Target, a helix-turn-helix domain-containing protein from Flammeovirga: MLNNNLQKIEVIINGTKMIIEDQEKIQSITDIILSDTISEKASVLITSQQAADLLGMSRPTLVKLSDNGKIPFTKNGNRRMYYEKDIRAYQLKREQGAKNIGSLVDLSEDLNLEL

Starting minibinder: SLLRKKYIKKVEKYLKKIKNEYGGDPIYMEAYNYMKKLYKNVKKKGGSAKKLYLLTKYMYYKYFKQ

Predicted complex (target, then binder):
Amino acid sequence: MLNNNLQKIEVIINGTKMIIEDQEKIQSITDIILSDTISEKASVLITSQQAADLLGMSRPTLVKLSDNGKIPFTKNGNRRMYYEKDIRAYQLKREQGAKNIGSLVDLSEDLNLEL
Amino acid sequence: SLLRKKYIKKVEKYLKKIKNEYGGDPIYMEAYNYMKKLYKNVKKKGGSAKKLYLLTKYMYYKYFKQ
Repeated sequence: MLNNNLQKIEVIINGTKMIIEDQEKIQSITDIILSDTISEKASVLITSQQAADLLGMSRPTLVKLSDNGKIPFTKNGNRRMYYEKDIRAYQLKREQGAKNIGSLVDLSEDLNLEL
Repeated sequence: SLLRKKYIKKVEKYLKKIKNEYGGDPIYMEAYNYMKKLYKNVKKKGGSAKKLYLLTKYMYYKYFKQ
């Protein structure tokens, strides 16, 4: 919602200025703009320290994983930068992996491997 | 036997690779530590090296390689 009771917005389409006063149309346009803004935030690059904090690990550990090809990154000069979406994907991979430890234990017992 | 030694060597190669690639990430290290305990027991007490190898290979491609 852009604003209050007498709200109107101006839109330029093909060089023609249009004034929109219909509150339903204003809300629809606002929703579209907010959706684009949310999509742009999902593409935000973060630092290695911020990425490490999100994953609950030390920065050196995060950097080692990145250099080993486990977490995608780009370099801006000397600094490693990460898309937040790639950090979230790594976290999801870790969480699925953690569920697989039960399978490891079960398989080892089925194979009669002792601790 | 030569076959047992071959399987043990392959397990060691997988464990080293996992440690090098994921060292420091406690979530992955939990599975690694369990597998390393199995490996130590098989070497010391003489359990099936082939079964250990097959399990280790399976876990590497299923869990660590992904």

The site has two main parts. A binder loop meets a largely polar patch around target Asn68, Lys70, Tyr90, Lys93 and Arg94. Binder helices 2 and 3 lie against a more hydrophobic stretch running from target Ile101 to Leu115. All structures and binding effects here come from computation, not measurement.

Replacements are always in the binder. Each mutant is built on the running best and compared with it, beginning with the starting design.

## Mutant 1

Problem: In helix 2, Ala31 grazes target Ile101 and Leu104, while Leu38 rests on target Ser108, Leu113 and Leu115. What follows from Ala31 to Ile and Leu38 to His?

Solution: Predicted binding is essentially unchanged, and the starting design stays. His38 keeps the same partners and Ile31 makes only glancing contacts, so little seems to be gained or lost.

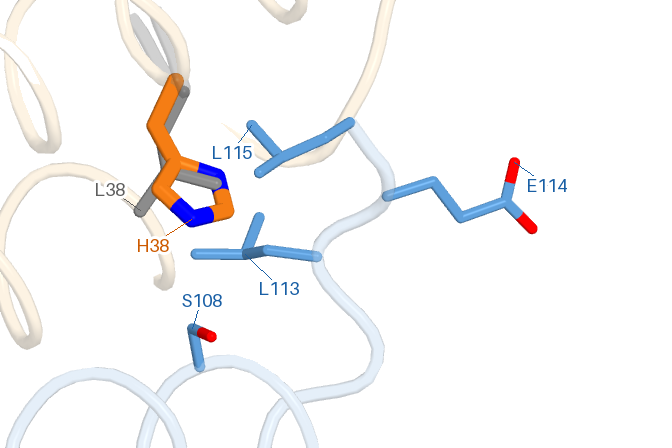
Leu38 to His beside target Ser108, Leu113, Glu114 and Leu115, with the old side chain gray, the new one orange and target residues blue. Throughout, dashed lines are the polar contacts of just the one model drawn; the description keeps to bonds found in a majority of the models.

## Mutant 2

Problem: Lys6 and Tyr32 have no steady target contact, Glu30 touches target Ile101, and Leu38 sits by target Leu113 and Leu115. How do Lys6 to Ile, Glu30 to Ile, Tyr32 to Arg and Leu38 to Tyr fare?

Solution: The modelled interface deteriorates sharply, with no reliable placement of the binder. Tyrosine may crowd position 38, but the replacements cannot be judged separately.

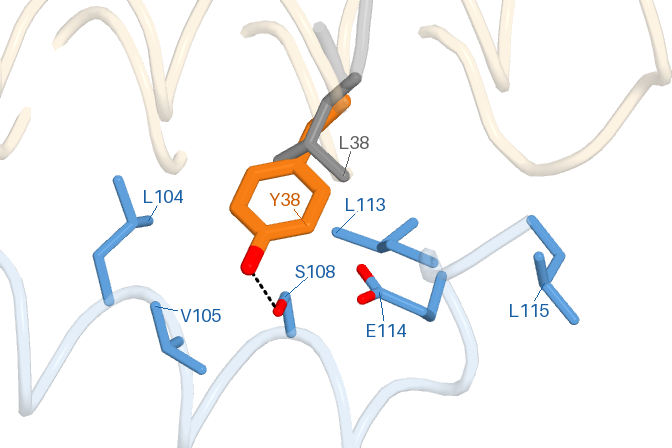
Leu38 to Tyr near target Leu104, Ser108, Leu113 and Leu115.

## Mutant 3

Problem: Loop residue Gly23 brushes target Thr61 and Lys64, and Glu30 in helix 2 lies against target Ile101. What do Gly23 to Pro and Glu30 to Ile do?

Solution: The mutant is predicted to bind more tightly and becomes the running best. Pro23 nestles against target Lys64 and Leu65, and binder Tyr22 gains target Leu65 and Tyr90, though binder Tyr28 loosens its contacts. Proline may stiffen the loop, while Ile30 gives target Ile101 a nonpolar partner. Either could contribute.

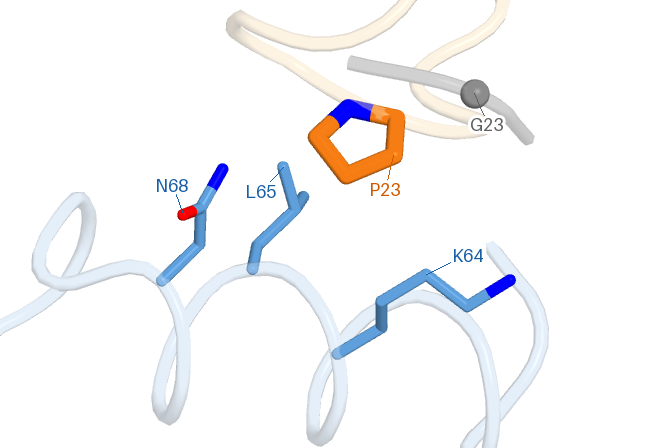
Gly23 to Pro beside target Lys64, Leu65 and Asn68.

## Mutant 4

Problem: In helix 3, Tyr58 leans on target Leu107, and Lys62 has no steady partner. What comes of Tyr58 to Lys and Lys62 to His?

Solution: Weaker binding is predicted, so both are dropped. Lys58 still reaches Leu107, and His62 only skims target Asn100. A flexible, charged chain may cover leucine less well than a ring does.

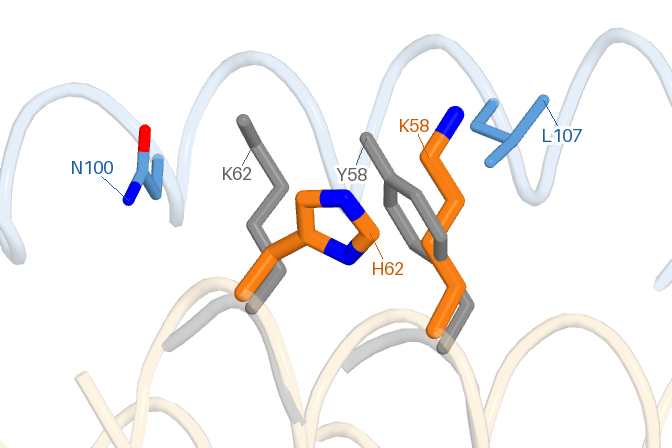
Tyr58 to Lys and Lys62 to His, with target Asn100 and Leu107.

## Mutant 5

Problem: Loop residue Glu21 forms a salt bridge with target Lys70, and Tyr22 hydrogen-bonds to target Lys93. In helix 2, Leu38 and Asn41 both contact target Leu115. What about Glu21 to Tyr, Tyr22 to Phe, Leu38 to Asn and Asn41 to Arg?

Solution: The modelled interface deteriorates greatly, and the binder's position becomes uncertain. Removing the loop's charge and hydroxyl while altering helix 2 probably disturbs both parts of the site.

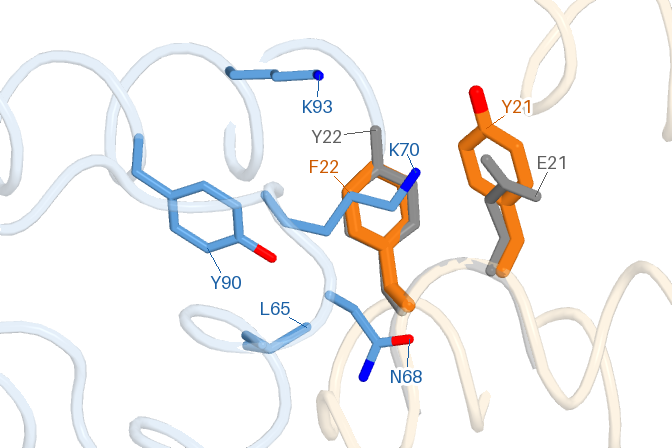
Tyr22 to Phe and Glu21 to Tyr near target Asn68, Lys70, Tyr90 and Lys93.

## Mutant 6

Problem: Ile27 in helix 2 touches target Arg94. Leu55 in helix 3 sits among target Leu104, Leu107, Ser108 and Leu111. What is the effect of Ile27 to Met and Leu55 to Gln?

Solution: This mutant is predicted to bind much more weakly. Met27 adds target Ala98, but Gln55 gives up the leucines and hydrogen-bonds to Ser108. That bond probably cannot repay the lost hydrophobic packing.

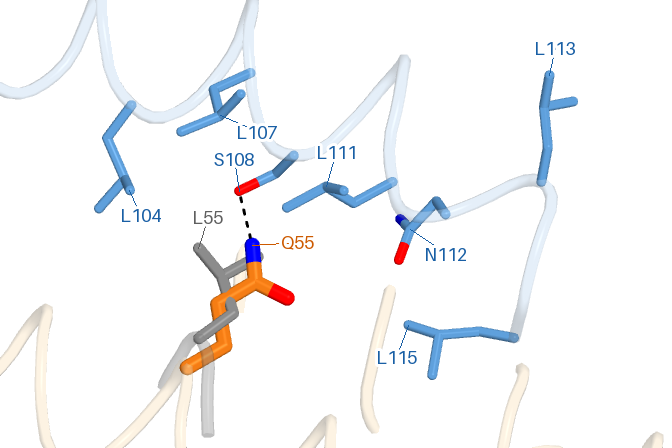
Leu55 to Gln among target Leu104, Leu107, Ser108 and Leu111.

## Mutant 7

Problem: Loop residue Asp25 hydrogen-bonds to target Tyr90 and pairs with the charge of target Arg94. Lys51 in helix 3 rests on target Leu111. How do Asp25 to Met and Lys51 to Leu perform?

Solution: Far weaker binding is predicted, without a dependable arrangement of the complex. Methionine cannot supply aspartate's polar bonds, a plausible cause, although Leu51 may contribute.

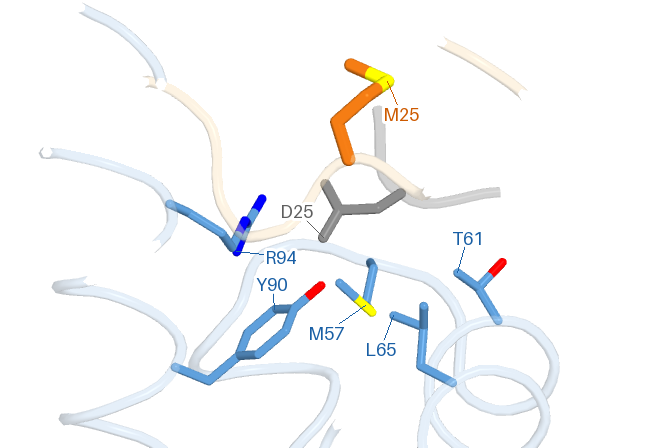
Asp25 to Met, overlaid on the earlier design's pose, with target Leu65, Tyr90 and Arg94.

## Mutant 8

Problem: In helix 2, Tyr28 lightly touches target Tyr90, Lys93 and Arg94, and Ile30 meets target Ile101. What happens with Tyr28 to Asp and Ile30 to Met?

Solution: The modelled interface deteriorates markedly. Asp28 finds no steady partner, Met30 only grazes Ile101, and binder Glu21 loses its salt bridge. The ring at 28 may help support the neighbouring loop.

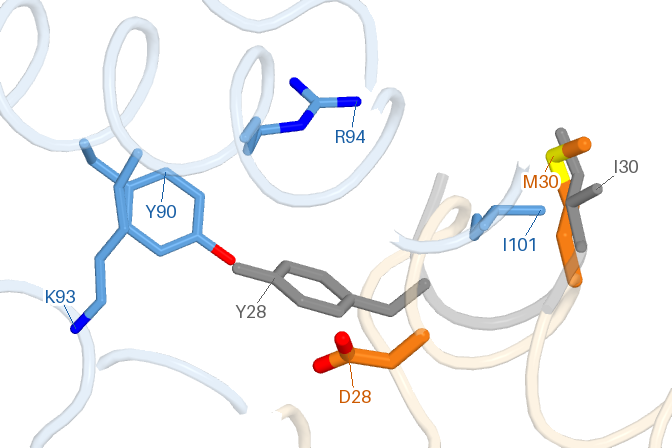
Tyr28 to Asp and Ile30 to Met, with target Tyr90, Lys93, Arg94 and Ile101.

## Mutant 9

Problem: Lys37 in helix 2 skims target Leu115. Tyr63 in helix 3 contacts target Gly97 and Asn100, hydrogen-bonding to the glycine's backbone. Where do Lys37 to Leu and Tyr63 to Met lead?

Solution: The modelled interface improves, giving a new running best. Met63 keeps both partners without the hydrogen bond, and Leu37 remains peripheral. Binder Ile27 now reaches target Gly97, while binder Met59 and Lys62 reach target Asn100. Flexible methionine may let the helices settle closer, though its effect is not isolated.

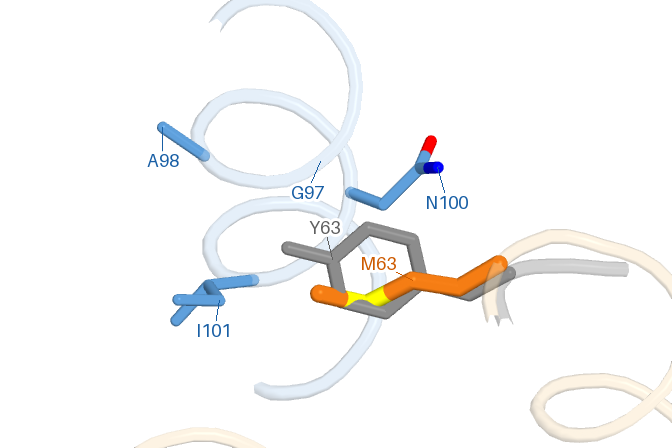
Tyr63 to Met beside target Gly97, Ala98, Asn100 and Ile101.

## Mutant 10

Problem: Pro23 fits against target Lys64, Leu65 and Asn68, while Ser48, in another loop, brushes target Leu113. What results from Pro23 to Tyr and Ser48 to Ile?

Solution: The binder is predicted to bind much more weakly and cannot be placed with confidence. Losing proline's constraint on the loop is one possible reason, and added bulk at either position is another.

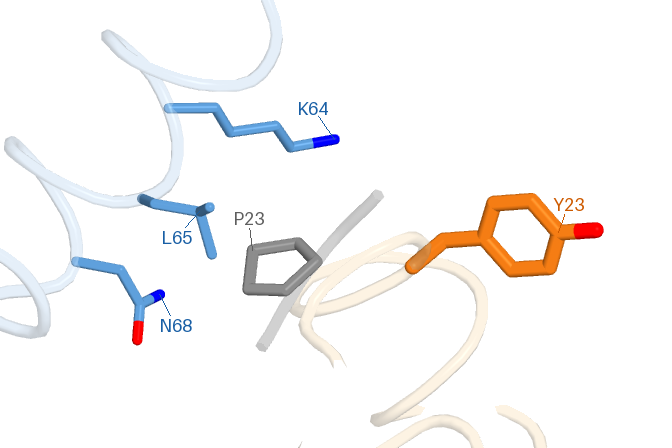
Pro23 to Tyr, overlaid on the earlier design's pose, with target Lys64, Leu65 and Asn68.

## Mutant 11

Problem: Tyr28 borders target Tyr90, Lys93 and Arg94, and Leu38 contacts target Ser108, Leu113 and Leu115. How does Tyr28 to Asp fare alongside Leu38 to Met?

Solution: Predicted binding is far weaker. Met38 trades target Ser108 for Glu114, while Asp28 has no steady contact. The salt bridge from binder Glu21 disappears as in mutant 8, which casts suspicion on the shared Asp28.

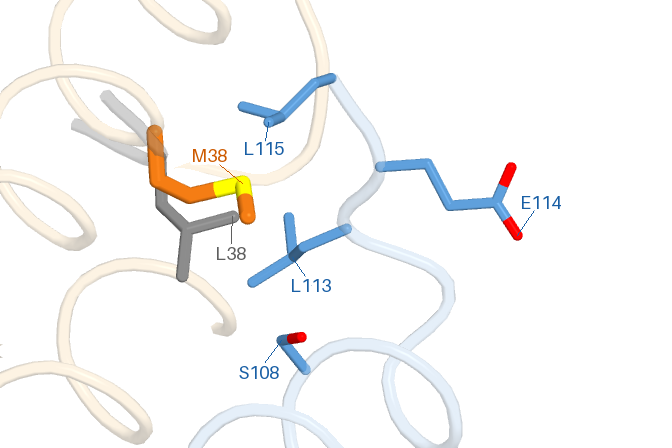
Leu38 to Met beside target Ser108, Leu113, Glu114 and Leu115.

## Mutant 12

Problem: Tyr34 covers target Leu104, Val105 and Leu115 and hydrogen-bonds to target Ser108. Met35 touches target Leu104, Asn41 bonds to the target's terminal backbone, and Lys51 meets target Leu111. What follows from Tyr34 to Ser, Met35 to Asp, Asn41 to Tyr and Lys51 to Val?

Solution: The modelled interface deteriorates severely, leaving no trustworthy pose. Serine and aspartate likely strip helix 2 of hydrophobic cover, though the other replacements may also matter.

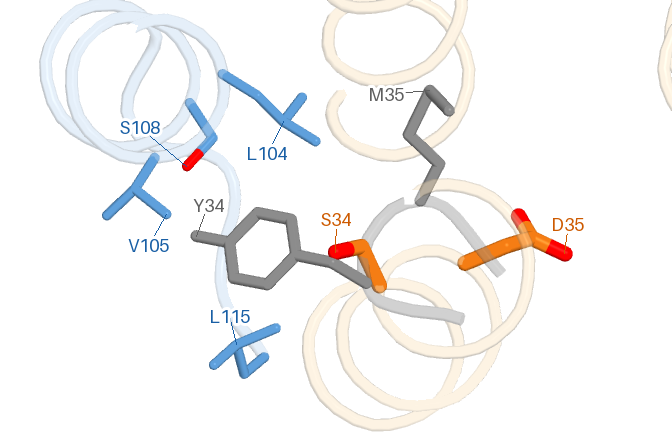
Tyr34 to Ser and Met35 to Asp, overlaid on the earlier design's pose, with target Leu104, Val105, Ser108 and Leu115.

## Mutant 13

Problem: Tyr22 lies among target Leu65, Lys70, Tyr90 and Lys93, and Leu38 among target Ser108, Leu113 and Leu115. What do Tyr22 to Asn and Leu38 to Phe bring?

Solution: Much weaker binding is predicted. Asn22 hydrogen-bonds to Tyr90 but loses Leu65 and Lys93. Phe38 keeps its partners, although binder Tyr34 packs less against target Ser108. Losing the ring at 22 seems the likelier cost.

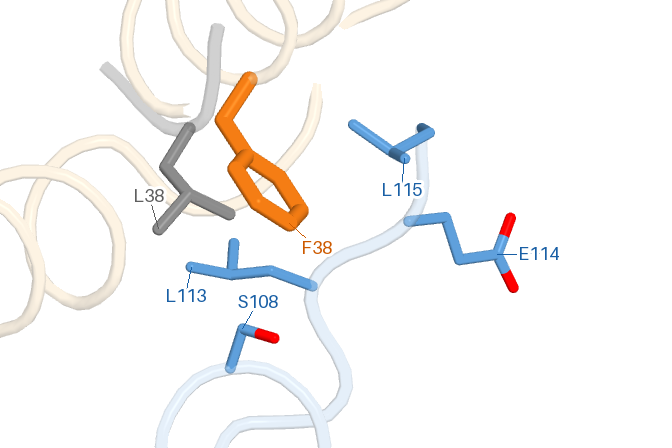
Leu38 to Phe beside target Ser108, Leu113, Glu114 and Leu115.

## Mutant 14

Problem: Leu2 and Leu54 have no steady target contact. Pro23 touches target Lys64, Leu65 and Asn68, and Met63 touches target Gly97 and Asn100. What about Leu2 to Lys, Pro23 to Gly, Leu54 to Phe and Met63 to Tyr?

Solution: The modelled interface deteriorates substantially. Lys2 and Phe54 stay clear of the target, Gly23 makes only faint contact, and Tyr63 keeps just Asn100. Binder Tyr22 loses target Leu65 and Tyr90, suggesting that proline helps position it.

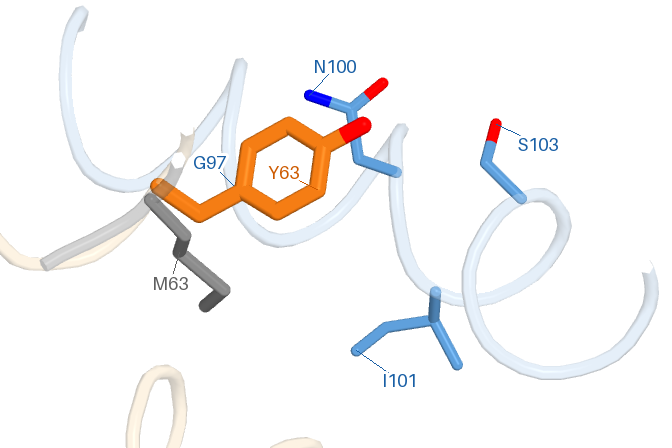
Met63 to Tyr near target Gly97, Asn100, Ile101 and Ser103.

## Mutant 15

Problem: Leu2 and Thr56 lack steady target partners, Ile30 rests on target Ile101, and Met63 meets target Gly97 and Asn100. How do Leu2 to Ile, Ile30 to Glu, Thr56 to Ile and Met63 to Tyr fare?

Solution: The mutant is predicted to bind more weakly. Neither new isoleucine engages the target. Glu30 still touches Ile101, but Tyr63 loses Gly97 and binder Lys62 leaves Asn100. A charge at 30 and a rigid ring at 63 may both fit less well.

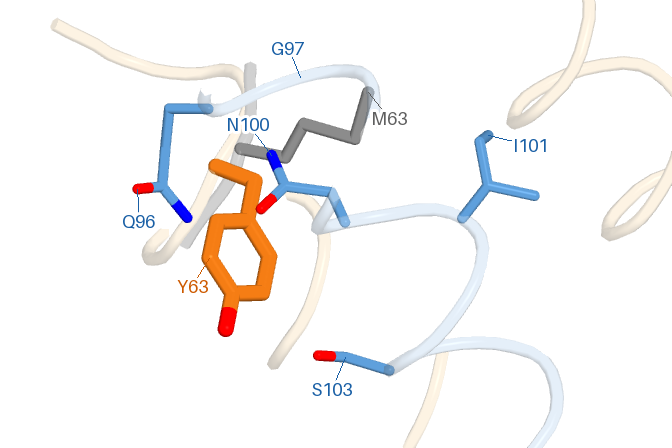
Met63 to Tyr with target Gln96, Gly97, Asn100 and Ile101.

## Mutant 16

Problem: Leu2, Tyr32 and Leu54 make no steady target contact, while Met59 in helix 3 touches target Asn100 and Leu104. What comes of Leu2 to Ile, Tyr32 to Arg, Leu54 to Phe and Met59 to Ile?

Solution: Tighter binding is predicted, and all four enter the running best. Only Ile59 contacts the target, at Leu104. Binder Met63 gains target Ile101, and new backbone hydrogen bonds link binder Tyr22 to target Asn68 and binder Lys62 to target Asn100, while a few packing contacts fade. The helices may sit better, but the contacts do not single out a cause.

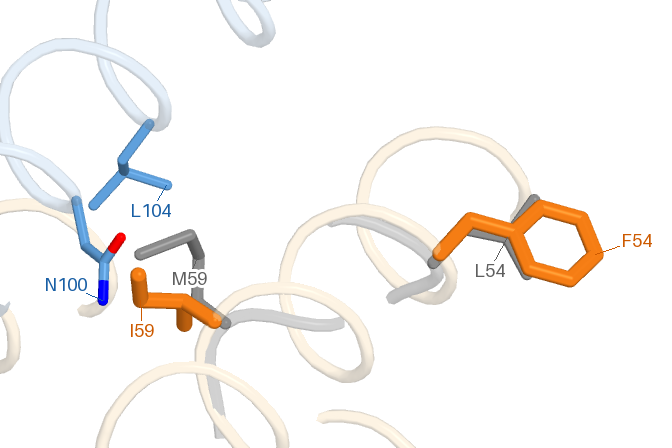
Met59 to Ile and Leu54 to Phe, with target Asn100 and Leu104.

## Mutant 17

Problem: Pro23 contacts target Lys64 and Asn68, and Met63 spans target Gly97, Asn100 and Ile101. What happens with just Pro23 to Gly and Met63 to Tyr?

Solution: The modelled interface deteriorates sharply. Gly23 hardly reaches the target, Tyr63 retains only Asn100, and binder Tyr22 loses several contacts. This echoes mutant 14 and supports proline and methionine as a pair, without dividing the credit.

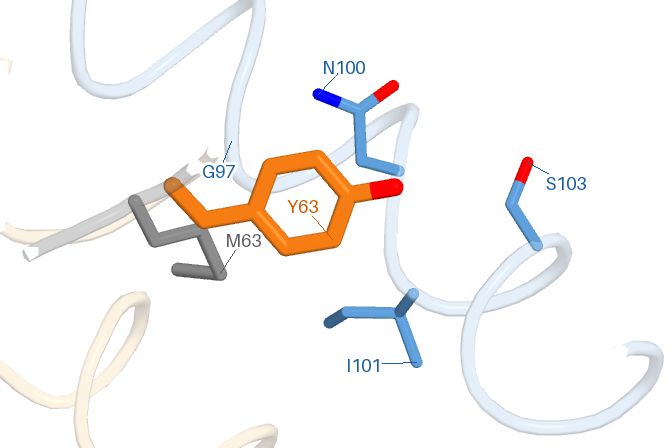
Met63 to Tyr beside target Gly97, Asn100, Ile101 and Ser103.

## Mutant 18

Problem: Glu21 pairs with target Lys70, and Tyr22 hydrogen-bonds to target Lys93 and, through backbone, to target Asn68. What is the effect of Glu21 to Val and Tyr22 to Phe?

Solution: Binding is predicted to be weaker, so the running best stands. Phe22 preserves the packing but neither hydrogen bond, and Val21 merely brushes Lys70. This patch appears to reward polar bonds as well as shape.

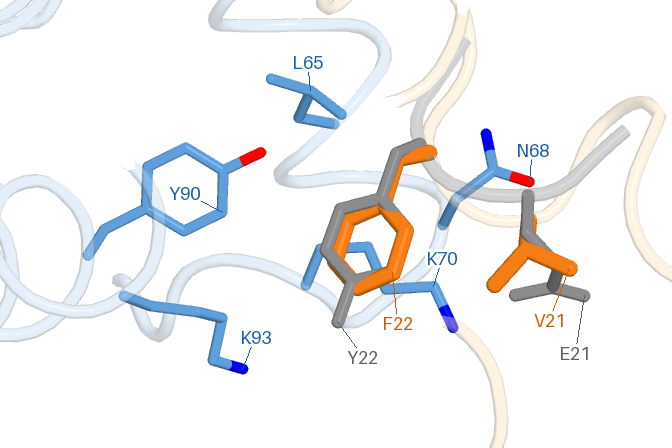
Tyr22 to Phe and Glu21 to Val near target Asn68, Lys70, Tyr90 and Lys93.

## What the target wants

The overall best is mutant 16, which also carries the replacements from mutants 3 and 9. It has a confidently modelled interface and is predicted to bind far more tightly than the start.

Final sequence: SILRKKYIKKVEKYLKKIKNEYPGDPIYMIARNYMKLLYKNVKKKGGSAKKLYFLTKYIYYKMFKQ

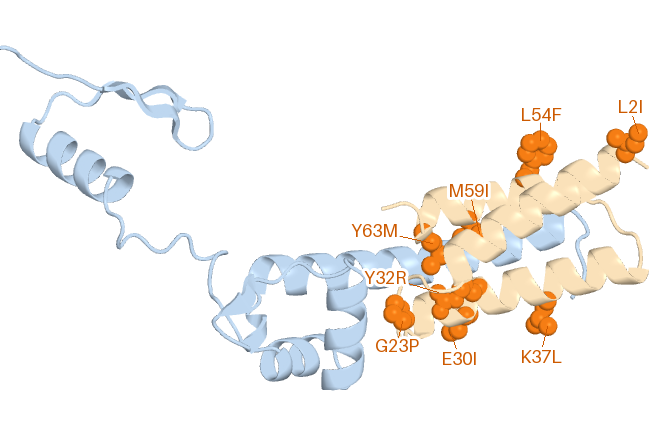
The final complex, with the target pale blue, the binder pale orange and side chains that differ from the start as orange spheres.

At the polar patch, the predictions favor acidic binder residues at 21 and 25, facing target Lys70 and Arg94. Between them, Tyr22 offers both a ring and a hydroxyl, and Pro23 appears to hold the loop in shape.

Along the hydrophobic stretch, they favor binder Ile30 against target Ile101, and Tyr34, Met35, Leu55 and Ile59 around target Leu104. Binder Tyr58 covers target Leu107, and flexible Met63 fits beside target Gly97 and Asn100. Binder Leu38 and Asn41 hold the target's tail, though histidine seems tolerated at 38.

The predictions argue against removing the loop's charges or proline, placing aspartate at 28, restoring tyrosine at 63, or putting polar side chains at 34, 35 and 55. Because every mutant combines replacements, these preferences remain inferences about individual positions.